Designing a Minibinder Against a YacL Family Protein

This site on the YacL family protein of Pasteurella skyensis poses a mixed chemical problem. Exposed hydrophobic side chains lie among acidic residues and open backbone groups, so a partner must cover the oily patches while replacing the hydrogen bonds that polar neighbours make with water. All structures and outcomes here come from computational prediction, and none has been measured in an experiment.

The target sequence is MEYQFTRTALGMIAKCSMEHEAFAYWINNELEGTSDLTLILNKVAECKKVYPSPFEWSLKGKEYSLYIENDEVTVKANNLAATNIEKEQLEEGFDFYTQESFAICGIDDFEQFLLAYQSF

The starting binder, 79 residues long, is SKRRVTRFELRVIRRLREAVGKEIMEEFIDEIVEAGVTRRNVSKLRALYRRFGERKGYSEENIRRFNAAVDEIERELNQ

In silico complex, binder last:
Amino acid sequence: MEYQFTRTALGMIAKCSMEHEAFAYWINNELEGTSDLTLILNKVAECKKVYPSPFEWSLKGKEYSLYIENDEVTVKANNLAATNIEKEQLEEGFDFYTQESFAICGIDDFEQFLLAYQSF
Amino acid sequence: SKRRVTRFELRVIRRLREAVGKEIMEEFIDEIVEAGVTRRNVSKLRALYRRFGERKGYSEENIRRFNAAVDEIERELNQ
């Protein structure tokens, strides 16, 4: 998973490569403060500790939800049906990002992403 | 070419356009797209717009309308 953090006029923004863009949108919009980050890192540690035993945990956000299932992490947009409607109503001069609704990565890549976000 | 935006960004842009008008919003929109608007940084739009509006000569009423729209967006985010 490839990612970059930058500072803009409005603060820090994460960007991920095309197939992982939803991880950036999730962290930019859903991760609120240090307590959320600590909770998720603890769940990642729990998951890795019990592997290969089954582990399932999720965190529902307002726009995006995070799922940890065994050694895989998934981000999904909460309203895929509205996504199609919004595309049909898109004004001239705009386009949406290609992979806004879904991304998946391995748990070690996800942990690295969170640690990089934390130390930026 | 086209401006690439998130769905959240487009919802914010539409609200701000209603508040300050299409012509003014077309001048400001590239600042939004360049900066990246998120649920976490919406509150910072007031200062960004004020600095931009002072440079462009926007009226105090226009700035007040923008700030009121940001206030409404923030209230909805806390529901």
């Amino acid at each position: 998973m490839e990612y970059q953090f930058t500072r803009t006029a409005l603060g820090m923004i994460a960007k991920c490569s095309m197939e992982h863009e939803a991880f950036a949108y999730w962290i930019n919009n859903e991760l609120e403060g240090t307590s959320d980050l600590t909770l998720i890192l603890n769940k990642v540690a729990e998951c890795k500790k019990v592997y290969p035993s089954p582990f399932e945990w999720s965190l529902k956000g307002k726009e995006y939800s995070l799922y940890i299932e065994n050694d895989e992490v998934t981000v999904k947009a909460n309203n895929l049906a509205a996504t199609n409607i919004e595309k049909e109503q898109l004004e001239e001069g705009f386009d949406f990002y290609t992979q806004e609704s879904f991304a998946i990565c391995g748990i070690d890549d996800f942990e690295q992403f969170l640690l990089a976000y934390q130390s930026f | 070419s086209k401006r690439r935006v998130t769905r959240f960004e487009l919802r914010v842009i539409r609200r701000l356009r209603e508040a300050v008008g299409k012509e003014i919003m077309e001048e400001f929109i590239d600042e939004i797209v360049e900066a990246g608007v998120t649920r976490r940084n919406v509150s910072k739009l007031r200062a960004l717009y004020r600095r931009f509006g002072e440079r462009k000569g926007y009226s105090e009423e226009n700035i007040r309308r923008f700030n009121a729209a940001v206030d409404e967006i923030e209230r909805e985010l806390n529901q």

Each mutant is made from and compared with the template, the best design so far. Target residues are always labelled as such, and all others belong to the binder.

The first mutant is A35S+R40F. A35, in helix 2, touches target L10 and hydrogen bonds through its backbone to target T8. R40, in a loop, rests on target N28 and hydrogen bonds to target Y117. The pair greatly weakens predicted binding, leaving no reliable pose. Phenylalanine cannot replace arginine's hydrogen bond, and serine brings a hydroxyl beside a leucine, so either may be responsible.

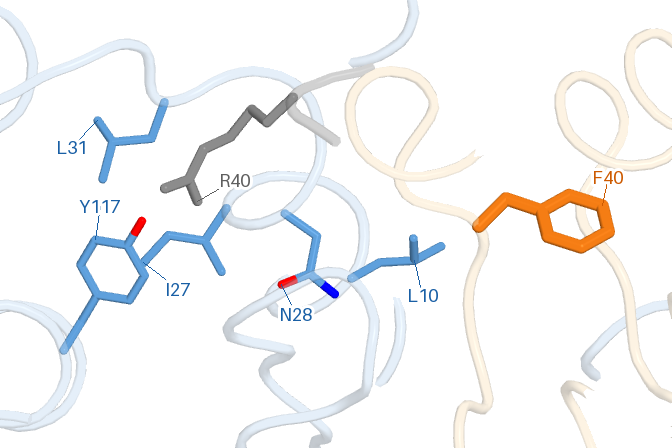
R40F on the template's pose near target N28 and Y117, with the old side chain gray, the new one orange and target residues blue. Here and below, any dashes link polar atoms that lie close in one sampled model; the description keeps to bonds found in a majority of the models.

In R17Q+R39M+R40N+L45R, R40 changes along with three other contacts. R17 forms a salt bridge with target E91, R39 forms one with target E63, and L45 lies against target L10. This sequence is predicted to bind far more loosely, with no dependable placement. Removing three arginines from an acidic surface and putting a charge beside a leucine are both plausible costs.

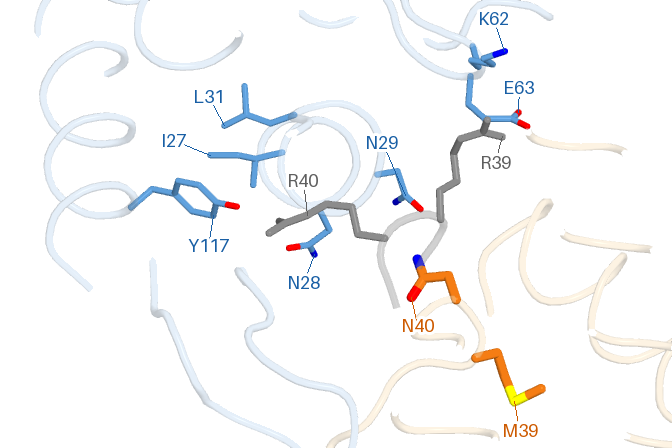
R40N and R39M on the template's pose near target N28, N29, E63 and Y117.

R3W+R7M+A35I+T38I alters R3, which pairs its backbone with target G93 and D95, and R7, which forms salt bridges with target E86 and E100. A35 touches target L10, and T38 touches target N28. These mutations push predicted binding sharply downward, and the pose becomes uncertain. Methionine cannot form salt bridges, and isoleucine may crowd position 35.

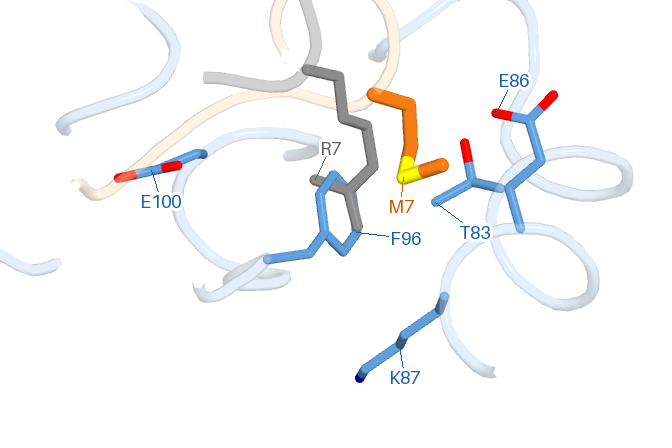
R7M near target T83, E86, F96 and E100.

R3W+R40Y puts aromatic rings at the strand position beside target F94 and the loop position that reaches target Y117. This form is predicted to grip about as tightly, and the template stays. W3 keeps the backbone pairing, which needs no particular side chain. Y40 moves to target residues 29 to 32, hydrogen bonding to target E32 and the backbone of target E30. A ring can apparently be accommodated here, perhaps helped by the hydroxyl that phenylalanine lacks.

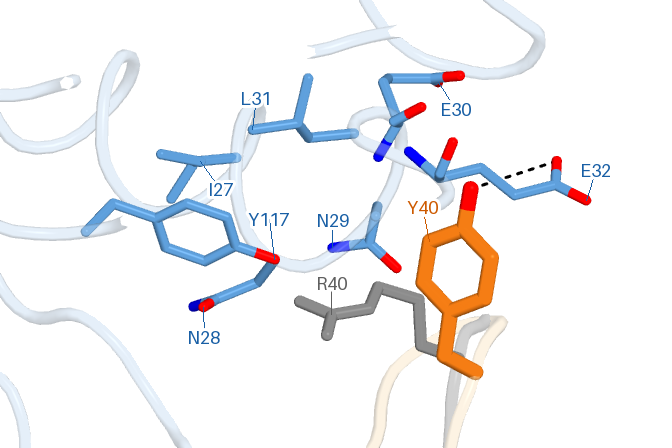
R40Y near target N28, N29, E30, L31, E32 and Y117.

N41F+K44Y replaces two polar residues that flank target L10. Per the model, it probably lowers affinity a great deal, and no convincing complex emerges. Rings might seem to suit a leucine, but two may be too bulky here.

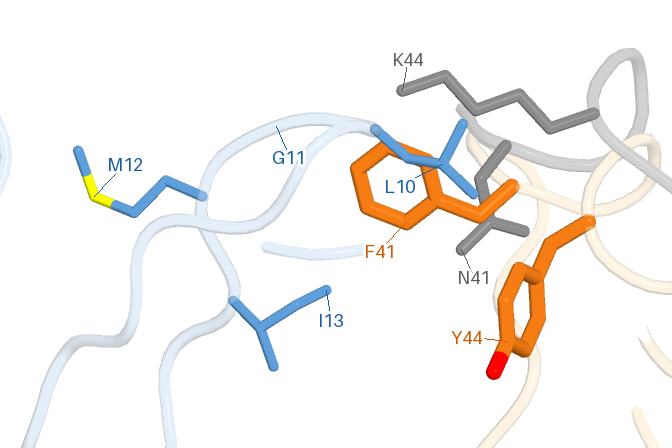
N41F and K44Y near target L10, G11, M12 and I13.

A35L+R39E enlarges the alanine beside target L10 and reverses the charge of R39, which lies near target K62 and pairs with target E63. It strongly weakens predicted binding, with no settled pose. Crowding at 35 and repulsion at 39 are both candidates.

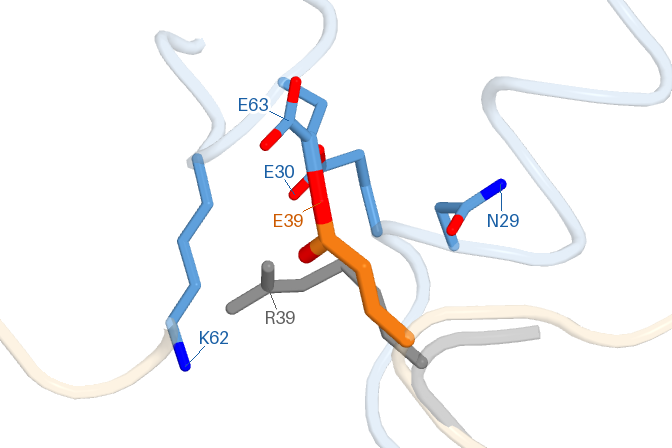
R39E near target N29, E30, K62 and E63.

R17K+R39E makes the same reversal while shortening the partner of target E91. The sequence is predicted to bind more loosely, though it still docks. K17 makes no lasting contact, and E39 keeps its backbone hydrogen bond to target N29 but faces like charges at target E30 and E63. Because R39E retains a pose here, A35L probably contributed to the previous, larger loss.

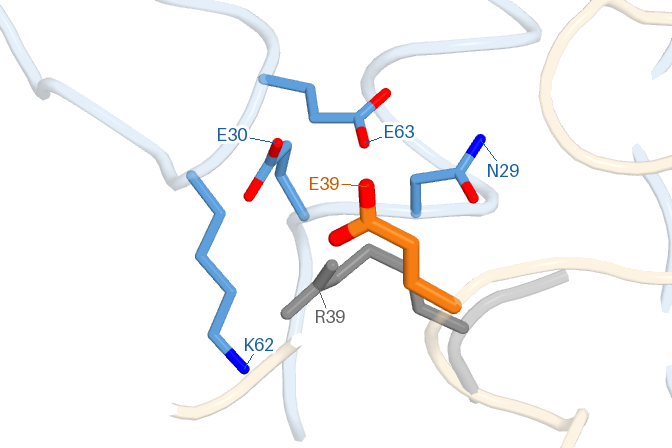
R39E, in the R17K+R39E mutant, near target N29, E30, K62 and E63.

R4Y+I29V changes R4, a strand residue resting on target Y97, and I29, which meets target F94 from helix 2. The pair pushes predicted binding upward and becomes the template. Y4 lies against target D95 and Y97 and adds a backbone hydrogen bond to the latter, while V29 keeps its predecessor's contact. The salt bridges to target E91 drop out. A better-seated strand is the likely benefit, although neither mutation is tested alone.

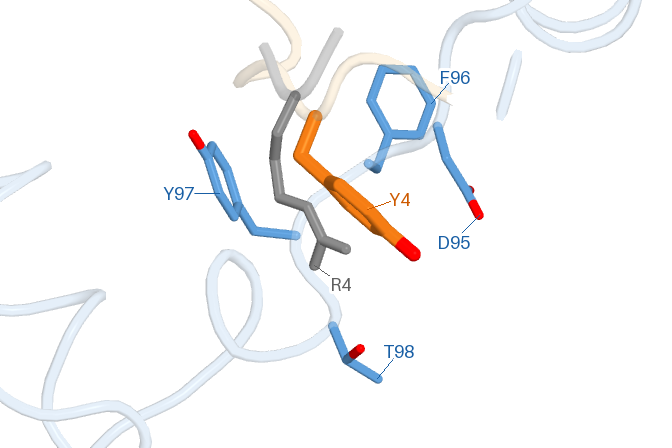
R4Y near target D95, F96 and Y97.

V5P+N41D involves V5, which touches target F94 and F96 and pairs its backbone with target D95, and N41, beside target L10. This form is predicted to grip far less tightly and has no trustworthy pose. Proline lacks the amide hydrogen used in strand pairing, and aspartate puts a charge by the leucine, so both may hurt.

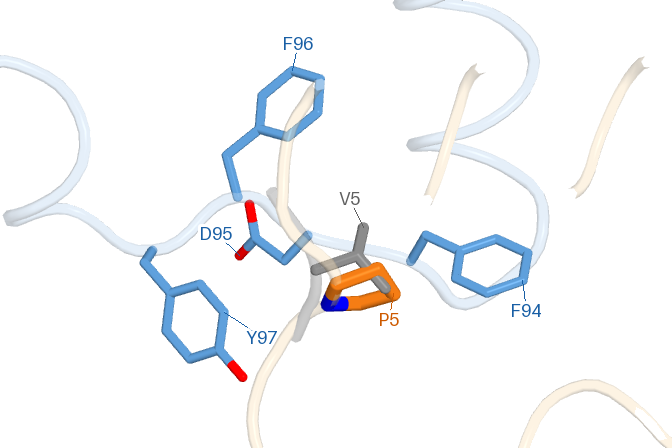
V5P on the template's pose near target F94, D95, F96 and Y97.

Y4R+V5I+R7A+A35R changes the residues on target Y97, F94, E100 and L10, respectively. Per the model, it probably lowers affinity severely. I5 keeps valine's contacts, but R4 loses the backbone bond to target Y97 while gaining a salt bridge with target E21. A7 gives up target F96 and the salt bridge to target E100, and R35 loses the backbone bond to target T8. These losses probably add together.

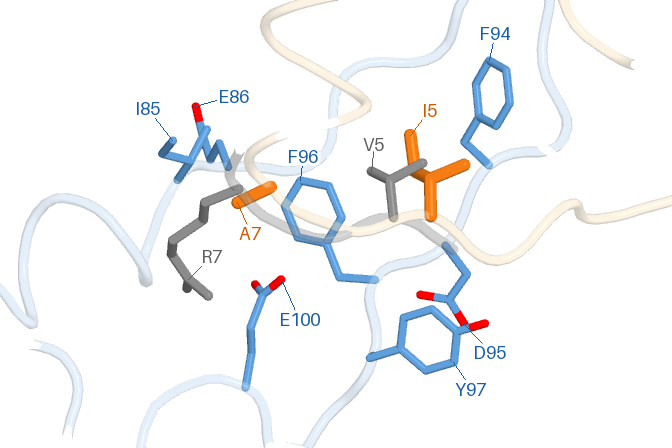
V5I and R7A near target F94, D95, F96 and E100.

K2P+L48F replaces K2, which touches target G93 just before the strand, and L48, which meets target A9 and L10 from helix 3. It leaves predicted binding essentially unchanged and is not kept. P2 shifts onto target F94 and D95, and F48 keeps leucine's partners. Proline is presumably tolerated because it sits outside the paired strand.

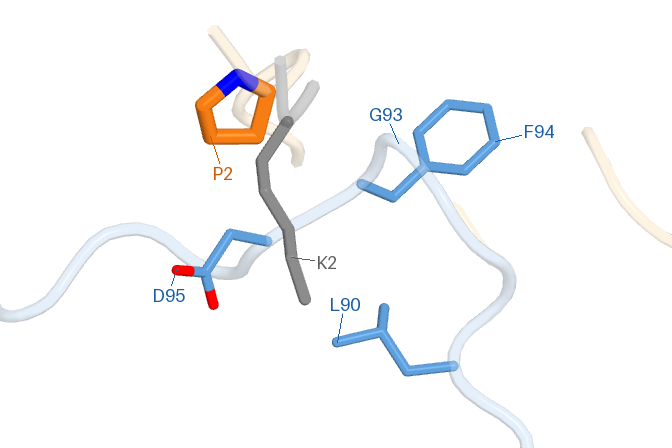
K2P near target G93, F94 and D95.

V5H+G36M changes the valine on target F94 and F96 and a loop glycine that only grazes target L10 and I13. The sequence is predicted to bind much more loosely. M36 reaches target I13 and Y25, but H5 loses the contacts with both phenylalanines and the backbone pairing, and R3 also loses contacts. The more polar histidine probably unseats the strand.

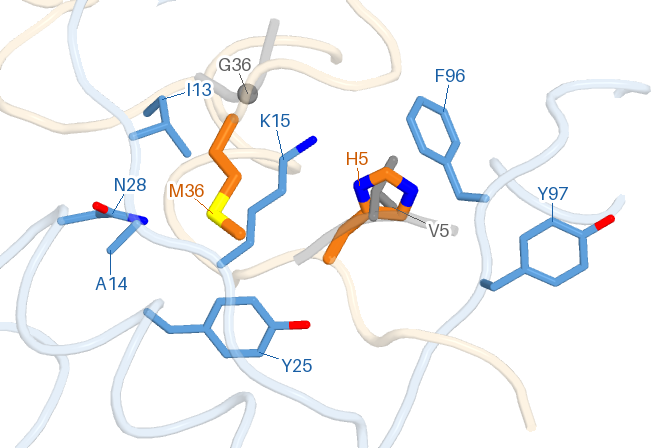
V5H and G36M near target I13, Y25, F96 and Y97.

K2P+G36E+K44R+L48F repeats the mutations beside target G93 and A9, adding changes at that glycine and at K44, on target L10. The set pushes predicted binding upward and becomes the template. E36 lies against target I13 and forms a salt bridge with target K15, R44 stays on target L10, and R17 regains target E91. Since K2P+L48F alone is neutral, the gain probably requires G36E, K44R or both, with the new charge pair the clearest explanation.

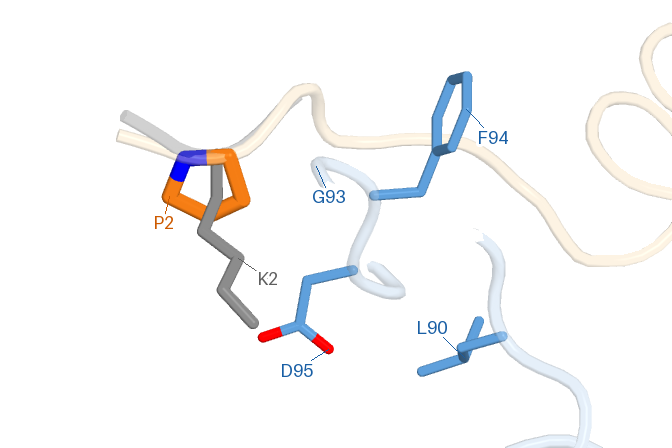
K2P, in the K2P+G36E+K44R+L48F mutant, near target G93, F94 and D95.

P2K+Y4R+T6S+R44G alters P2 and Y4, which lie along target residues 94 to 97, T6, which touches target Y25, Y97 and E100, and R44, on target L10. This form is predicted to grip much less tightly. K2 keeps proline's partners, but R4 again loses its backbone bond, S6 retains only target Y25, and G44 scarcely reaches the leucine. Thinner packing in both regions is the likely cause.

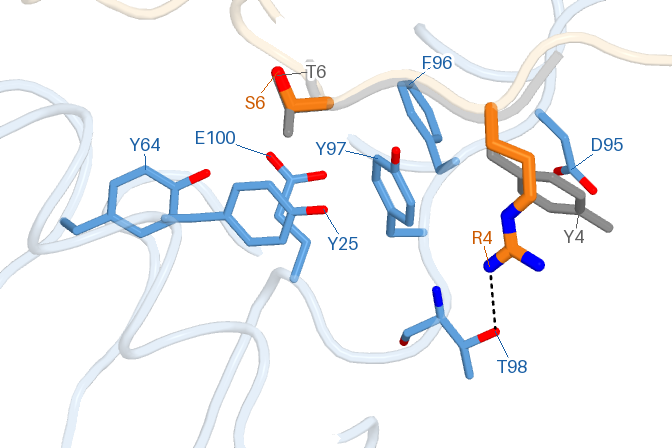
Y4R and T6S near target Y25, D95, Y97 and E100.

P2K+V5I+R7L+A35R changes two residues on target F94, the arginine between target E86 and E100, and the alanine on target L10. Per the model, it probably lowers affinity drastically, leaving the pose unresolved. Leucine cannot pair with the glutamates, and arginine may again be too large at 35.

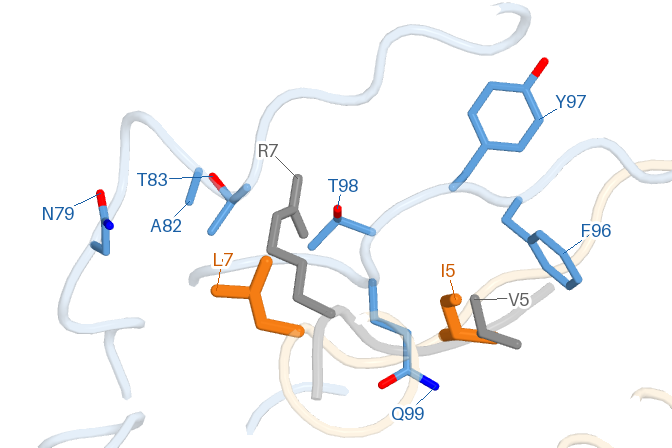
R7L and V5I near target T83, F96 and Y97.

I13K+A35M+N41H+Q79M replaces I13, on target F94, A35 and N41, both on target L10, and Q79, whose backbone bonds to target K62. It greatly weakens predicted binding, and no placement is credible. A charge against the phenylalanine or added bulk around the leucine could account for this.

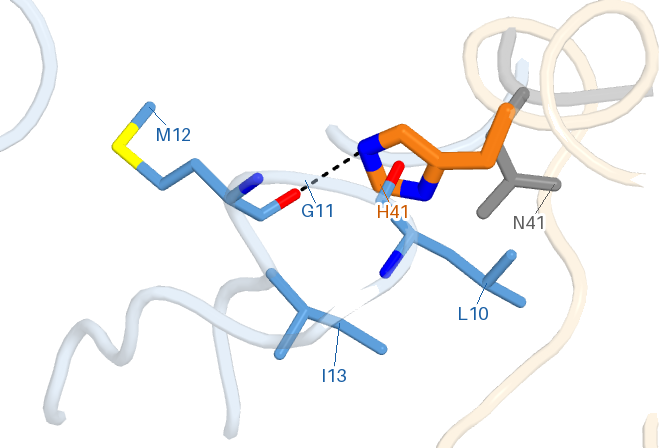
N41H near target L10, G11, M12 and I13.

L45V+F52V shrinks two helix 3 residues, of which L45 touches target L10 and F52 has no lasting target contact. The sequence is predicted to bind about as tightly and is not kept. V45 still reaches the leucine and V52 still makes no steady contact, so a smaller hydrophobic side chain seems sufficient at each.

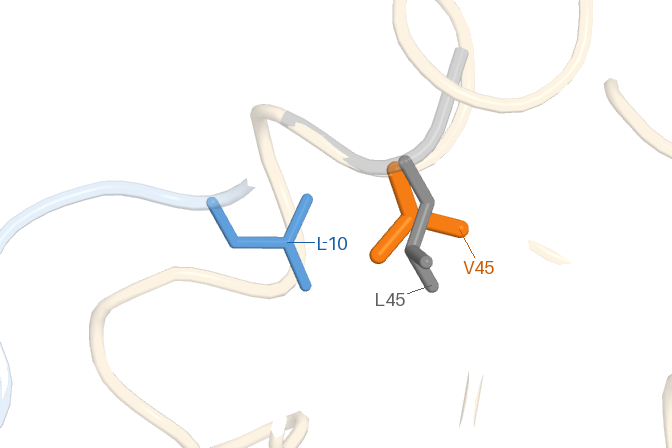
L45V beside target L10.

The best design overall carries K2P+R4Y+I29V+G36E+K44R+L48F. It has a confidently modelled interface and is predicted to bind far better than the starting binder.

Its sequence is SPRYVTRFELRVIRRLREAVGKEIMEEFVDEIVEAEVTRRNVSRLRAFYRRFGERKGYSEENIRRFNAAVDEIERELNQ

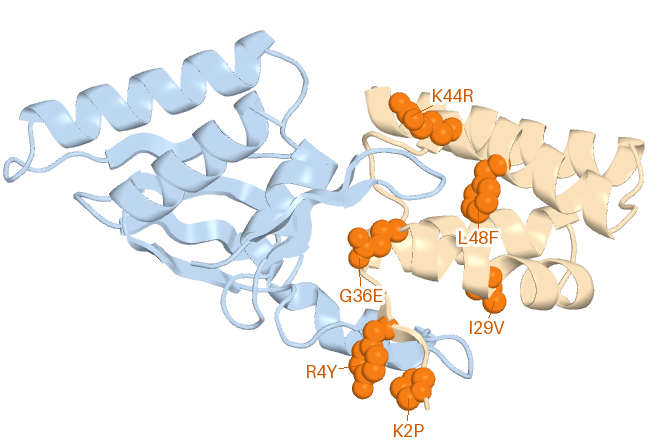
The final complex, with the target pale blue, the binder pale orange and the side chains that differ from the start as orange spheres.

The predictions favor a binder whose positions 3 to 5 pair as a strand with target residues 93 to 97, with tyrosine at 4 and valine at 5. Hydrophobic side chains at binder positions 5, 10, 13 and 29 cover target F94. Around target L10, the favored arrangement is alanine at 35, asparagine at 41, arginine or lysine at 44, and hydrophobic residues at 45 and 48.

Charges should complement their neighbours: arginine at 7 for target E86 and E100, at 11 and 39 near target E63, and at 14 and 17 for target E91, with glutamate at 36 for target K15. Position 40 appears to suit a hydrogen bonding side chain such as arginine or tyrosine. The predictions argue against proline or histidine at 5, an uncharged residue at 7, an acid at 39, and added bulk at 35 or 41, although each of these is tested only alongside other mutations.